Designing a nanobody against the toxin RelE

The target was the addiction module toxin RelE from Selenomonadaceae: MISFPLFTELEAKRDTINAKFHRETEPQLIERFQQFGFVPRDGEDPHYMSLKEKSTGNLYLLTCSAYEITIMFEHIRTGEAIKICEISNFALSAHTIMNIVIASIDSWLQYGVVYDYRKAQNFEDYLMK

The starting nanobody, numbered sequentially along its chain: QVQLQESGGGLVQAGGSLRLSCAASGTTISKYAMGWYRQAPGKEREFVATIFINGNTDYADSVKGRFTISRDNAKNTVYLQMNSLKPEDTAVYYCAVRDLSAFPSGDFVAYWGQGTQVTVSS

Structure prediction before any mutation:
């Protein structure tokens, strides 16, 4: 049996998932990001972090917002910025989110391409056929 | 033991060309993005070029259009073709293996070559 919830019920579910993420998951993630080498930008707010590649001067700018985690890669010399990671599924565990972050940085570092974890999940199904 | 051995440096007149080679042993370079960097006297080491696993390339603005990075995975060797050389290109050139596992202590460079001197006279 399929039922279709009211929009107010969907908003309540999203608010519950996001509240749990910010209460429980996000603190674990911030700790893992800092252990990896991200540092808060220009202040004490760990929702805005950066990682600098010293040999190039390029930056990885990580933002934890109310609705998503993003990483922007910034070419220091040109100022060009590219979103290389975007995670809006806050039902995911800290471990899974950290793995997606690592895969996103590795894909950019080794291939210069943007990693989309949702397409990666479907790619295995495609190969099995 | 990973080793990167650069060769092909030397003295060249402005406007001339050189081809640098970097032969790798102890690792398979086809698994990594590879890079060239340079360091002039009294300056910090700077990025020159990257070749990614898929063959795409990236260059510093100062060398774009004059330098070409390439690789031969069968020979486990990466190259830097340097054309239209200028005195400002004078530096020690380093080959590098780029890898995420080297961060934070090694930046994103797991292994550095020993360097080869390029001197461009006016």
């Amino acid at each position: 049996m399929i039922s279709f919830p009211l929009f107010t019920e969907l908003e309540a579910k999203r608010d519950t998932i996001n509240a749990k993420f910010h209460r429980e998951t996000e603190p674990q993630l911030i700790e893992r990001f800092q252990q990896f080498g991200f540092v808060p930008r220009d202040g004490e707010d760990p929702h805005y972090m950066s990682l600098k590649e010293k040999s190039t001067g390029n930056l990885y700018l990580l933002t934890c917002s109310a609705y998503e985690i993003t990483i922007m890669f910034e070419h220091i010399r040109t100022g060009e910025a590219i979103k290389i990671c975007e995670i809006s599924n806050f039902a995911l565990s800290a471990h899974t989110i950290m793995n997606i972050v690592i895969a996103s940085i590795d894909s950019w570092l080794q291939y210069g391409v943007v990693y989309d974890y949702r397409k990666a999940q479907n790619f295995e199904d495609y190969l099995m056929k | 033991q990973v080793q990167l051995q650069e060769s092909g440096g030397g003295l060249v007149q402005a406007g001339g060309s050189l081809r640098l080679s970097c032969a790798a042993s102890g690792t398979t370079i086809s698994k990594y993005a590879m890079g060239w960097y340079r360091q002039a006297p009294g300056k910090e080491r700077e990025f020159v070029a990257t070749i990614f696993i898929n063959g795409n390339t990236d260059y510093a603005d100062s060398v774009k259009g004059r330098f070409t990075i390439s690789r031969d995975n069968a020979k486990n060797t990466v190259y830097l073709q340097m054309n239209s050389l200028k005195p400002e290109d004078t530096a020690v050139y380093y080959c590098a293996v780029r890898d995420l596992s080297a961060f934070p202590s090694g930046d994103f460079v797991a292994y550095w070559g020993q360097g080869t001197q390029v001197t461009v006279s006016s």

All structures and binding effects described here were computed, and none were measured.

The first substitution, F108D in the binder's CDR3, raised predicted binding, and the variant became the incumbent. The phenylalanine had rested against target L51, E53, Y60 and L109. Aspartate gave up most of that packing but hydrogen bonded to the backbone of target K54 and S55 and to the S55 side chain, while binder Y37 also gained a bond to S55. Anchoring this polar loop apparently outweighed placing a negative charge near target E53.

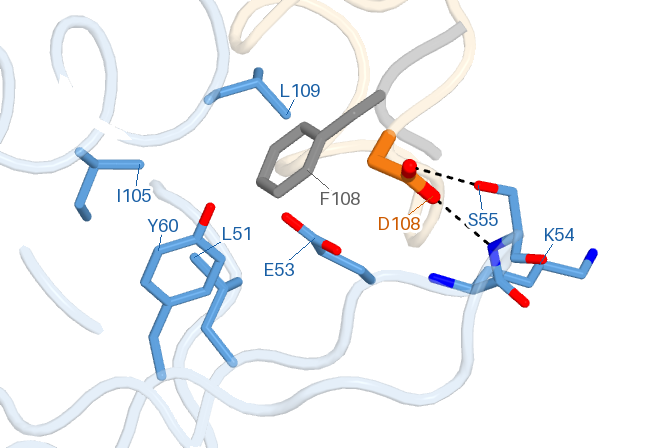
F108D near target E53, K54 and S55, with the old side chain gray, the new one orange and target residues blue. The close-ups each come from a single predicted structure, whose polar contacts are dashed; the text counts only contacts that most of the models share.

For D99Y/L100R/D107E, all in CDR3, predicted affinity fell far below the incumbent's. Binder D99 had hydrogen bonded to target Q110, L100 had lain against target F36 and D106, and D107 against target K54. The variant had no reliable pose. Arginine may have suited the partly hydrophobic site poorly, but no substitution could be singled out.

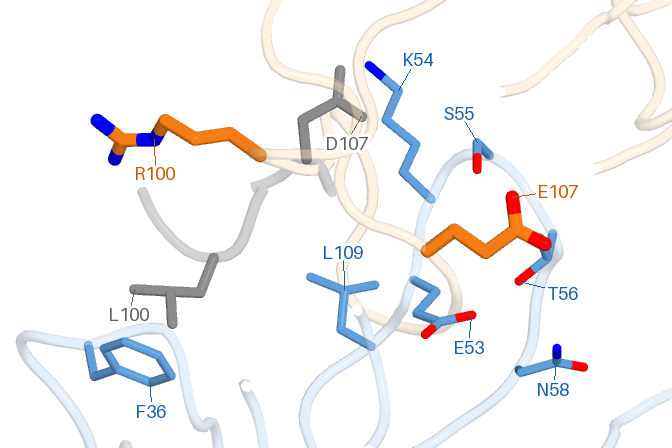
L100R and D107E laid onto the earlier pose, near target F36, K54 and S55.

Relative to the incumbent, I53V/L100V/F103Y greatly weakened the predicted association. Binder I53 in CDR2 had contacted target Q110 and Y111, L100 had met target F36 and D106, and F103 in CDR3 had lain across target F36, L51 and E53. Shortening the aliphatic side chains and adding a hydroxyl looked conservative, yet the model could not place this variant with confidence, leaving the cause open.

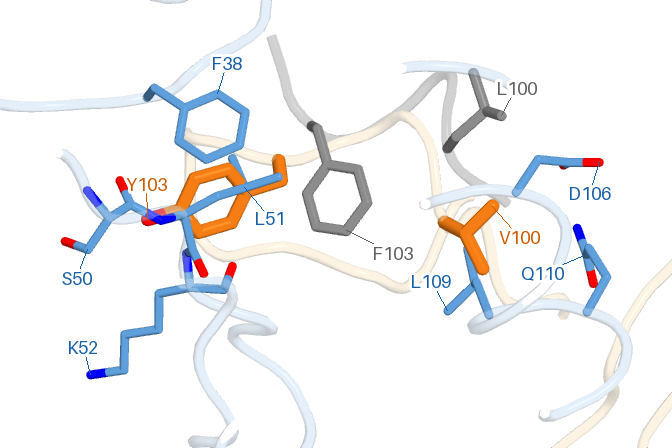
F103Y and L100V laid onto the earlier pose, near target L51, D106 and L109.

Predicted binding by F52R/F103L/D108F trailed that of the incumbent. In CDR2, arginine traded phenylalanine's packing against target L109 for a hydrogen bond to the backbone of target W108. Binder L103 reached only target F36, and restoring F108 exchanged the bonds to target K54 and S55 for the old packing. That reversal probably contributed, given the first variant's result.

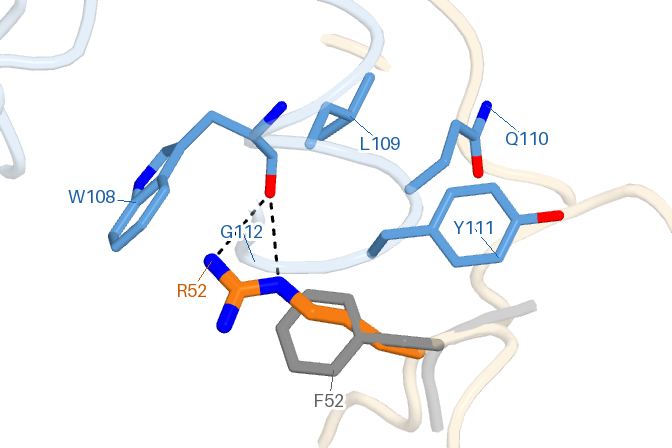
F52R beside target W108, L109, Q110, Y111 and G112.

Swapped into the incumbent, Y32D in CDR1 severely impaired modelled binding. Both side chains only grazed target Q110, so direct contacts explained little. Elsewhere, binder D99 lost its bond to target Q110 and binder L100 lost touch with target F36, suggesting that the tyrosine had helped support CDR3.

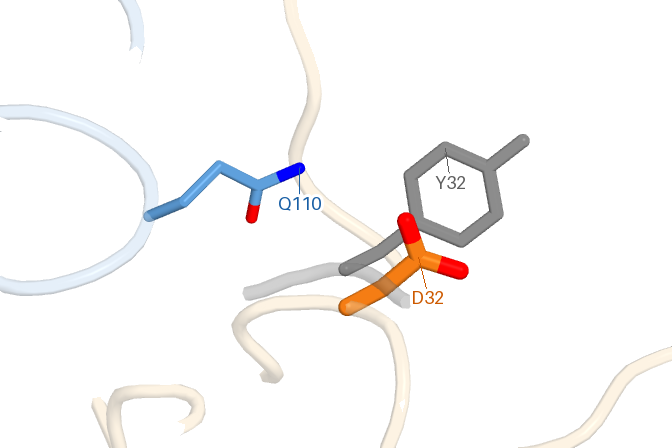
Y32D beside target Q110.

My read of the prediction for F52Q/P104Y/D108N was a large loss in affinity. Binder Q52 bonded to the backbone of target W108 but let go of L109 and Y111, and Y104 in CDR3 met target F36 as proline had. Binder N108 kept a bond to target S55 but lost those to the K54 and S55 backbone, perhaps because its amide is a weaker acceptor than a carboxylate. Either loss could have mattered.

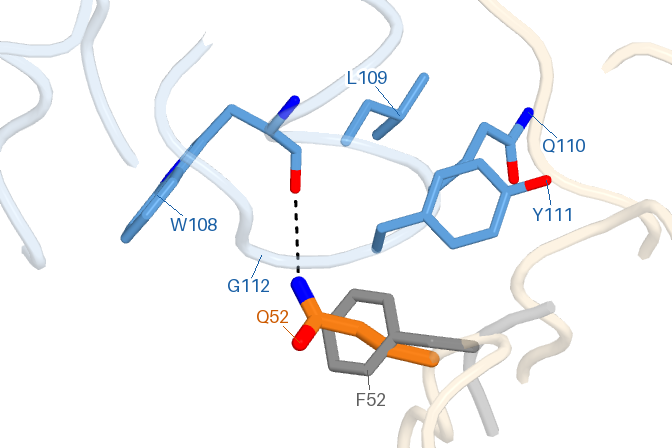
F52Q beside target W108, L109, Q110 and Y111.

Here V109T in CDR3 sharply lowered predicted binding. Valine and threonine are similar in shape, and both merely brushed target S55. Binder N54 and D99 lost their hydrogen bonds to target Y111 and Q110, respectively. The added hydroxyl may have unsettled the binder's loops, though the local contacts offered no explanation.

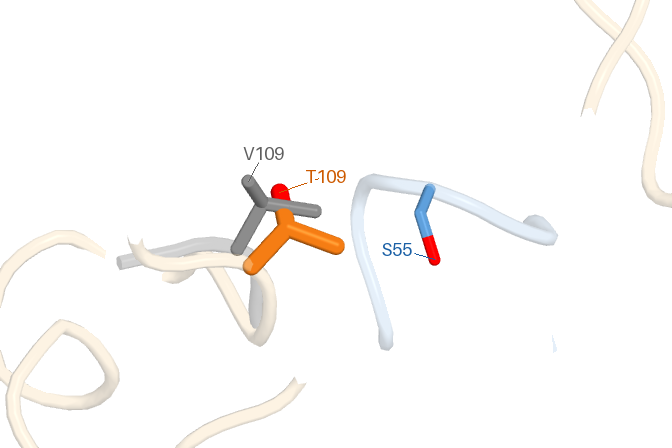
V109T beside target S55.

For F103W, the affinity prediction was a decline from the incumbent. Tryptophan kept the contacts with target F36 and L51, gave up E53, and reached Y60 and I105. Touching more hydrophobic surface did not help, perhaps because the larger ring fitted the site less comfortably.

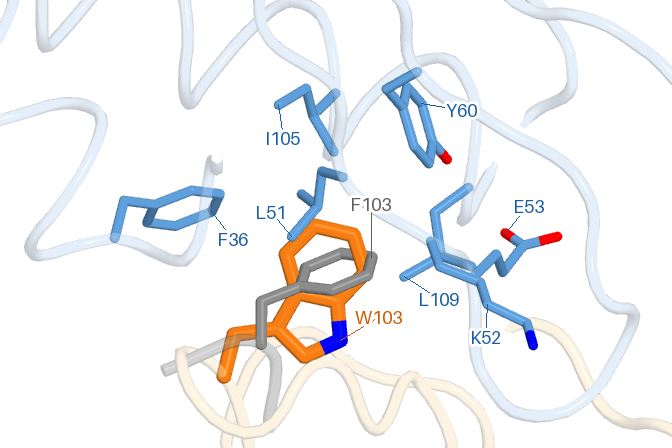
F103W among target F36, L51, E53, Y60 and I105.

Compared with the incumbent, Y32N/F103G/G106Q left the predicted association much weaker, with no dependable pose. Glycine removed the ring that had covered target F36, L51 and E53, a plausible cost. Binder Y32 and the CDR3 residue G106 had scarcely met target Q110 and K54, but replacing them could have altered loop shape.

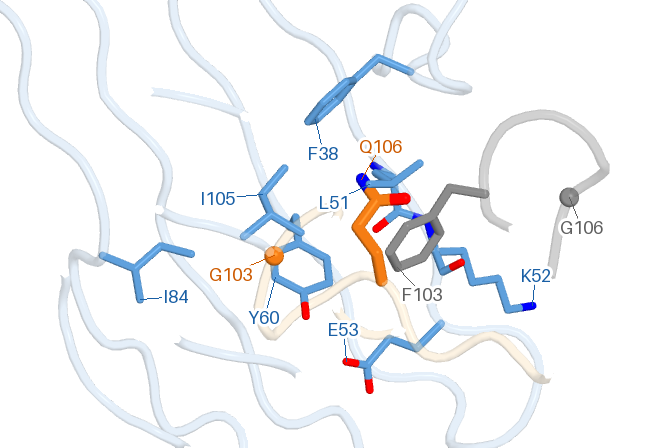
F103G and G106Q laid onto the earlier pose, near target L51, E53 and Y60.

Modelled binding by A33T/I53T/F103P fell far short of the incumbent's. Binder A33 in CDR1 and I53 had both held target Q110 through backbone hydrogen bonds and packing. Threonines could have disturbed that fit, while proline removed the aromatic ring at 103 and constrained CDR3. With no trustworthy pose, these effects could not be separated.

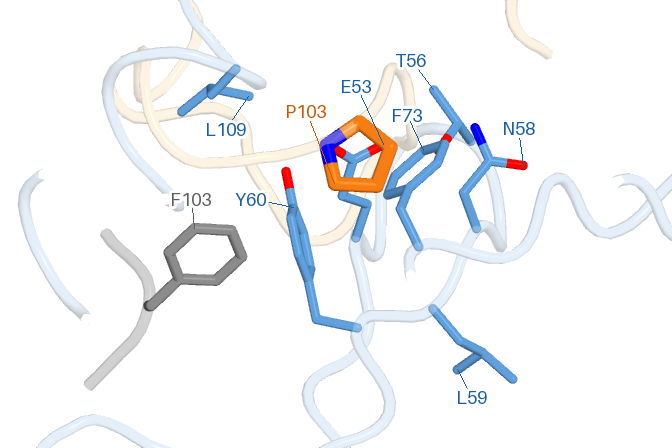
F103P laid onto the earlier pose, near target E53, Y60 and L109.

Introduced into the incumbent, F52K/L100I/P104F boosted predicted binding, and this variant took its place. Where phenylalanine had only packed, binder K52 hydrogen bonded to the backbone of target W108 and L109 while lying along Q110, Y111 and G112. Lysine plausibly suited the exposed carbonyls at this helix end. Binder I100 added target I102 and I105 to the leucine's contacts, and F104 reached target Q35 as well as F36. Any of these changes could have driven the gain.

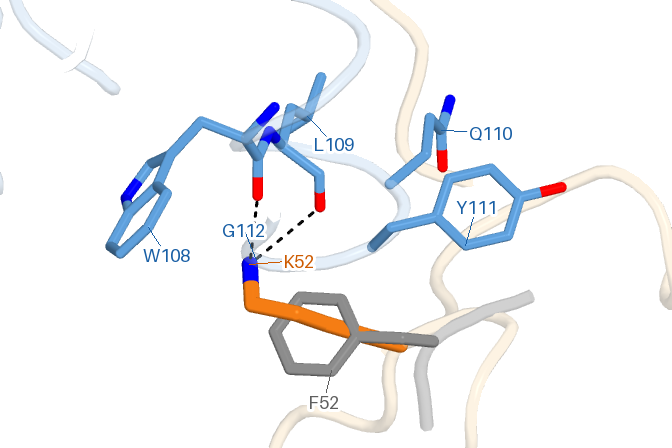
F52K beside target W108, L109, Q110, Y111 and G112.

For F103P alone, I read the prediction as a steep drop in affinity. The pose shifted, and instead of covering target F36, L51 and E53, proline only skimmed Q35 and F36. Binder I100, F104 and D107 also lost contacts, suggesting that F103 helped seat the whole loop.

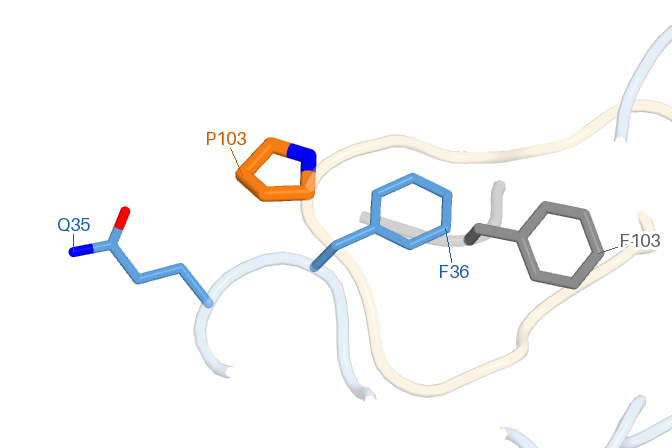
F103P near target Q35 and F36, with the old binder laid onto the new pose.

Here Y59R/R98K/I100V kept predicted binding about steady, and the incumbent stayed. Binder position 59 in CDR2 bonded to target R77 through its backbone with either side chain. In CDR3, K98 lost arginine's salt bridge to target E53 but kept the backbone bond to Q110 and touched L109, while V100 preserved isoleucine's contacts. The salt bridge seemed dispensable, unless the other changes compensated.

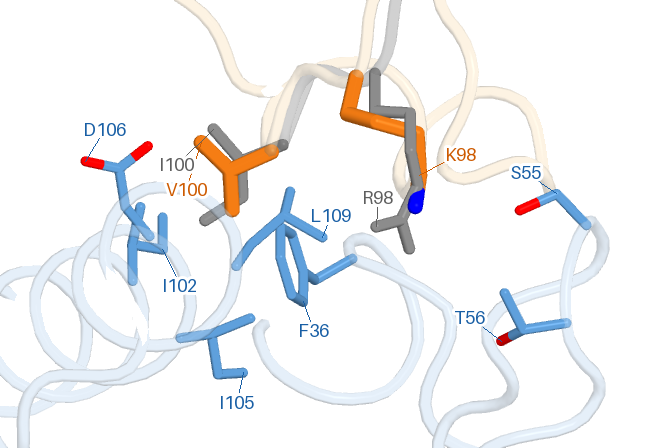
I100V and R98K near target F36, I102, I105, D106 and L109.

The affinity prediction for K52R/Y59R/F103A was a large decline from the incumbent. Binder R52 kept the bond to target W108 but not to L109, and R59 retained its backbone bond to target R77. Binder A103 made no lasting contact, and neighboring I100 and F104 lost some packing. The missing ring was my main suspect, though it was not tested alone here.

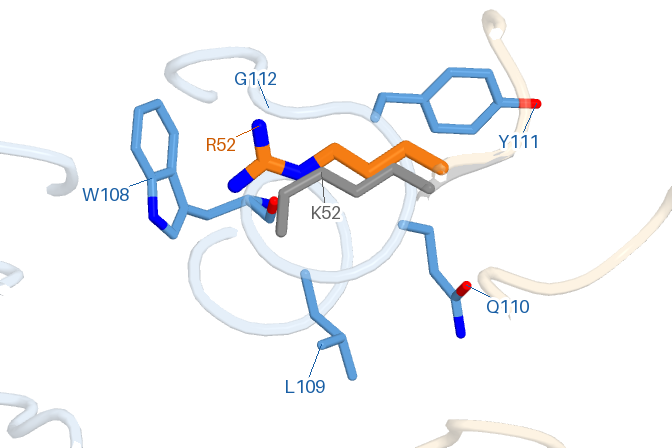
K52R beside target W108, L109, Q110 and G112.

Relative to the incumbent, Y32H left the predicted association essentially unchanged and was not carried forward. Histidine, like tyrosine, made only glancing contact with target Q110. Set against the aspartate result, this suggested that the position needed a ring, or tolerated negative charge poorly.

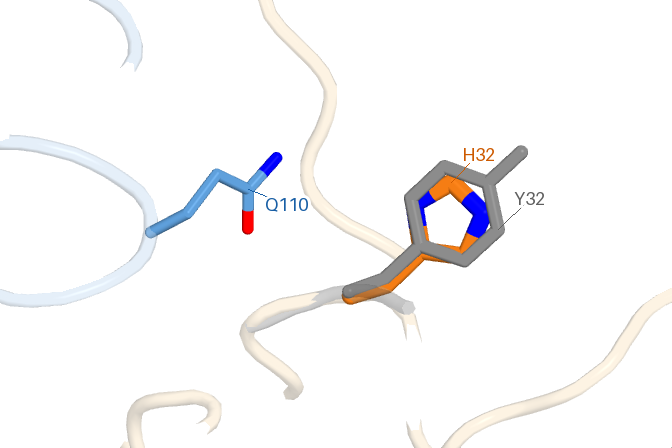
Y32H beside target Q110.

Predicted binding by F103L lagged behind the incumbent's. Leucine held on to target L51 but lost F36 and E53, and binder F104 slipped off target Q35. Hydrophobicity alone seemed insufficient without the breadth of the phenyl ring.

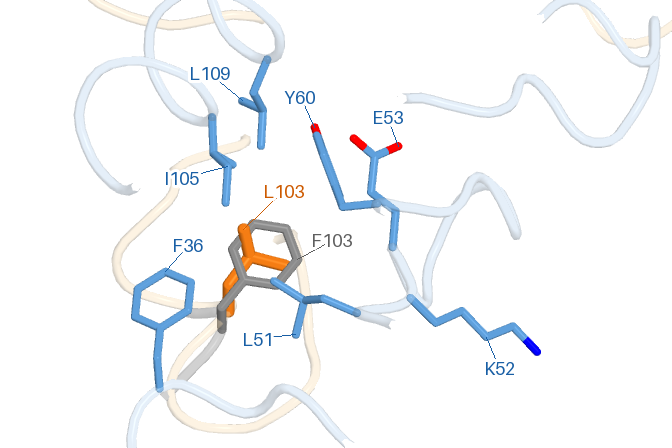
F103L among target F36, L51 and E53.

Placed in the incumbent, K52L/F104Y/D108N badly impaired modelled binding. Binder L52 could not donate lysine's hydrogen bonds and touched only target Y111, while Y104 kept the contacts with target Q35 and F36. Binder N108 bonded to target E53 and S55 but again lost the K54 and S55 backbone. The lost backbone bonds at both sites offered a likely explanation.

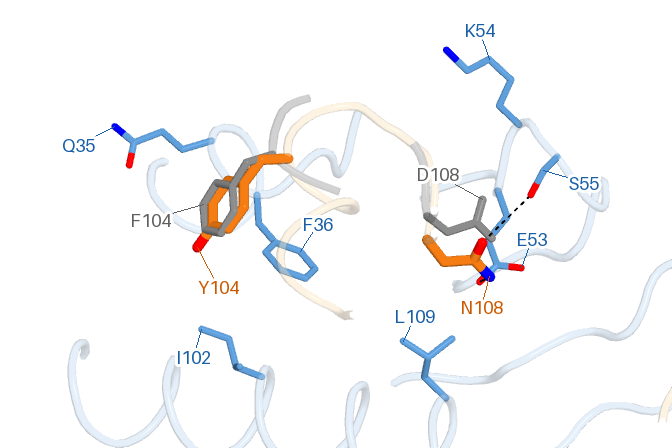
D108N and F104Y near target Q35, F36, E53, K54 and S55.

My read of the prediction for D99L was no real difference, so the incumbent remained. Leucine removed a negative charge near target D106 and only lightly touched target L109 and Q110. That repulsion apparently cost little, or its relief was offset.

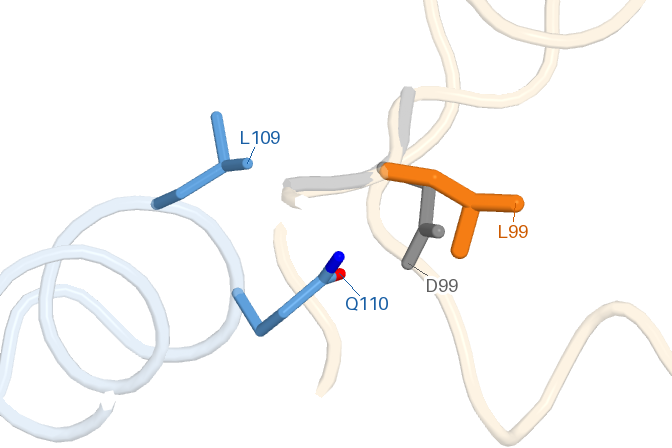
D99L beside target L109 and Q110.

The best design carried F52K/L100I/P104F/F108D and had a confidently modelled interface, with predicted binding far better than at the start. Its sequence: QVQLQESGGGLVQAGGSLRLSCAASGTTISKYAMGWYRQAPGKEREFVATIKINGNTDYADSVKGRFTISRDNAKNTVYLQMNSLKPEDTAVYYCAVRDISAFFSGDDVAYWGQGTQVTVSS

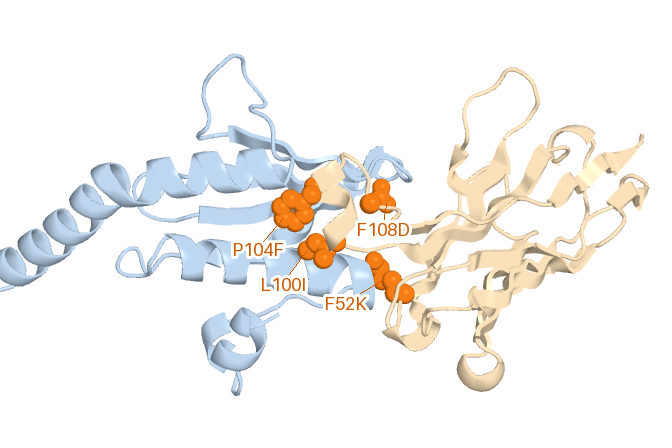
The final complex, with the target pale blue, the binder pale orange and side chains that differ from the start as orange spheres.

The predictions favored a binder that paired hydrophobic packing with hydrogen bonds to the target's backbone. Around target F36 and L51, they favored phenylalanine at binder 103, where tryptophan, leucine and proline each did worse. Beside it, a branched aliphatic residue at 100 covered target I102 and I105, and phenylalanine at 104 met Q35 and F36. At the target's K54 and S55 loop, they favored aspartate at binder 108 over phenylalanine, and possibly over asparagine, which was tried only in combinations.

The helix end around target W108 to Y111 was held by binder A33, I53, N54 and R98, together with a lysine donor at 52, whose benefit was never isolated. Binder D58 and D61 supplied acidic partners for target R77. Positions 59, 98 and 99 appeared to allow some change, but slight contact did not guarantee freedom: the predictions favored keeping a ring at 32 and valine at 109, and avoiding aspartate and threonine, respectively, at those positions.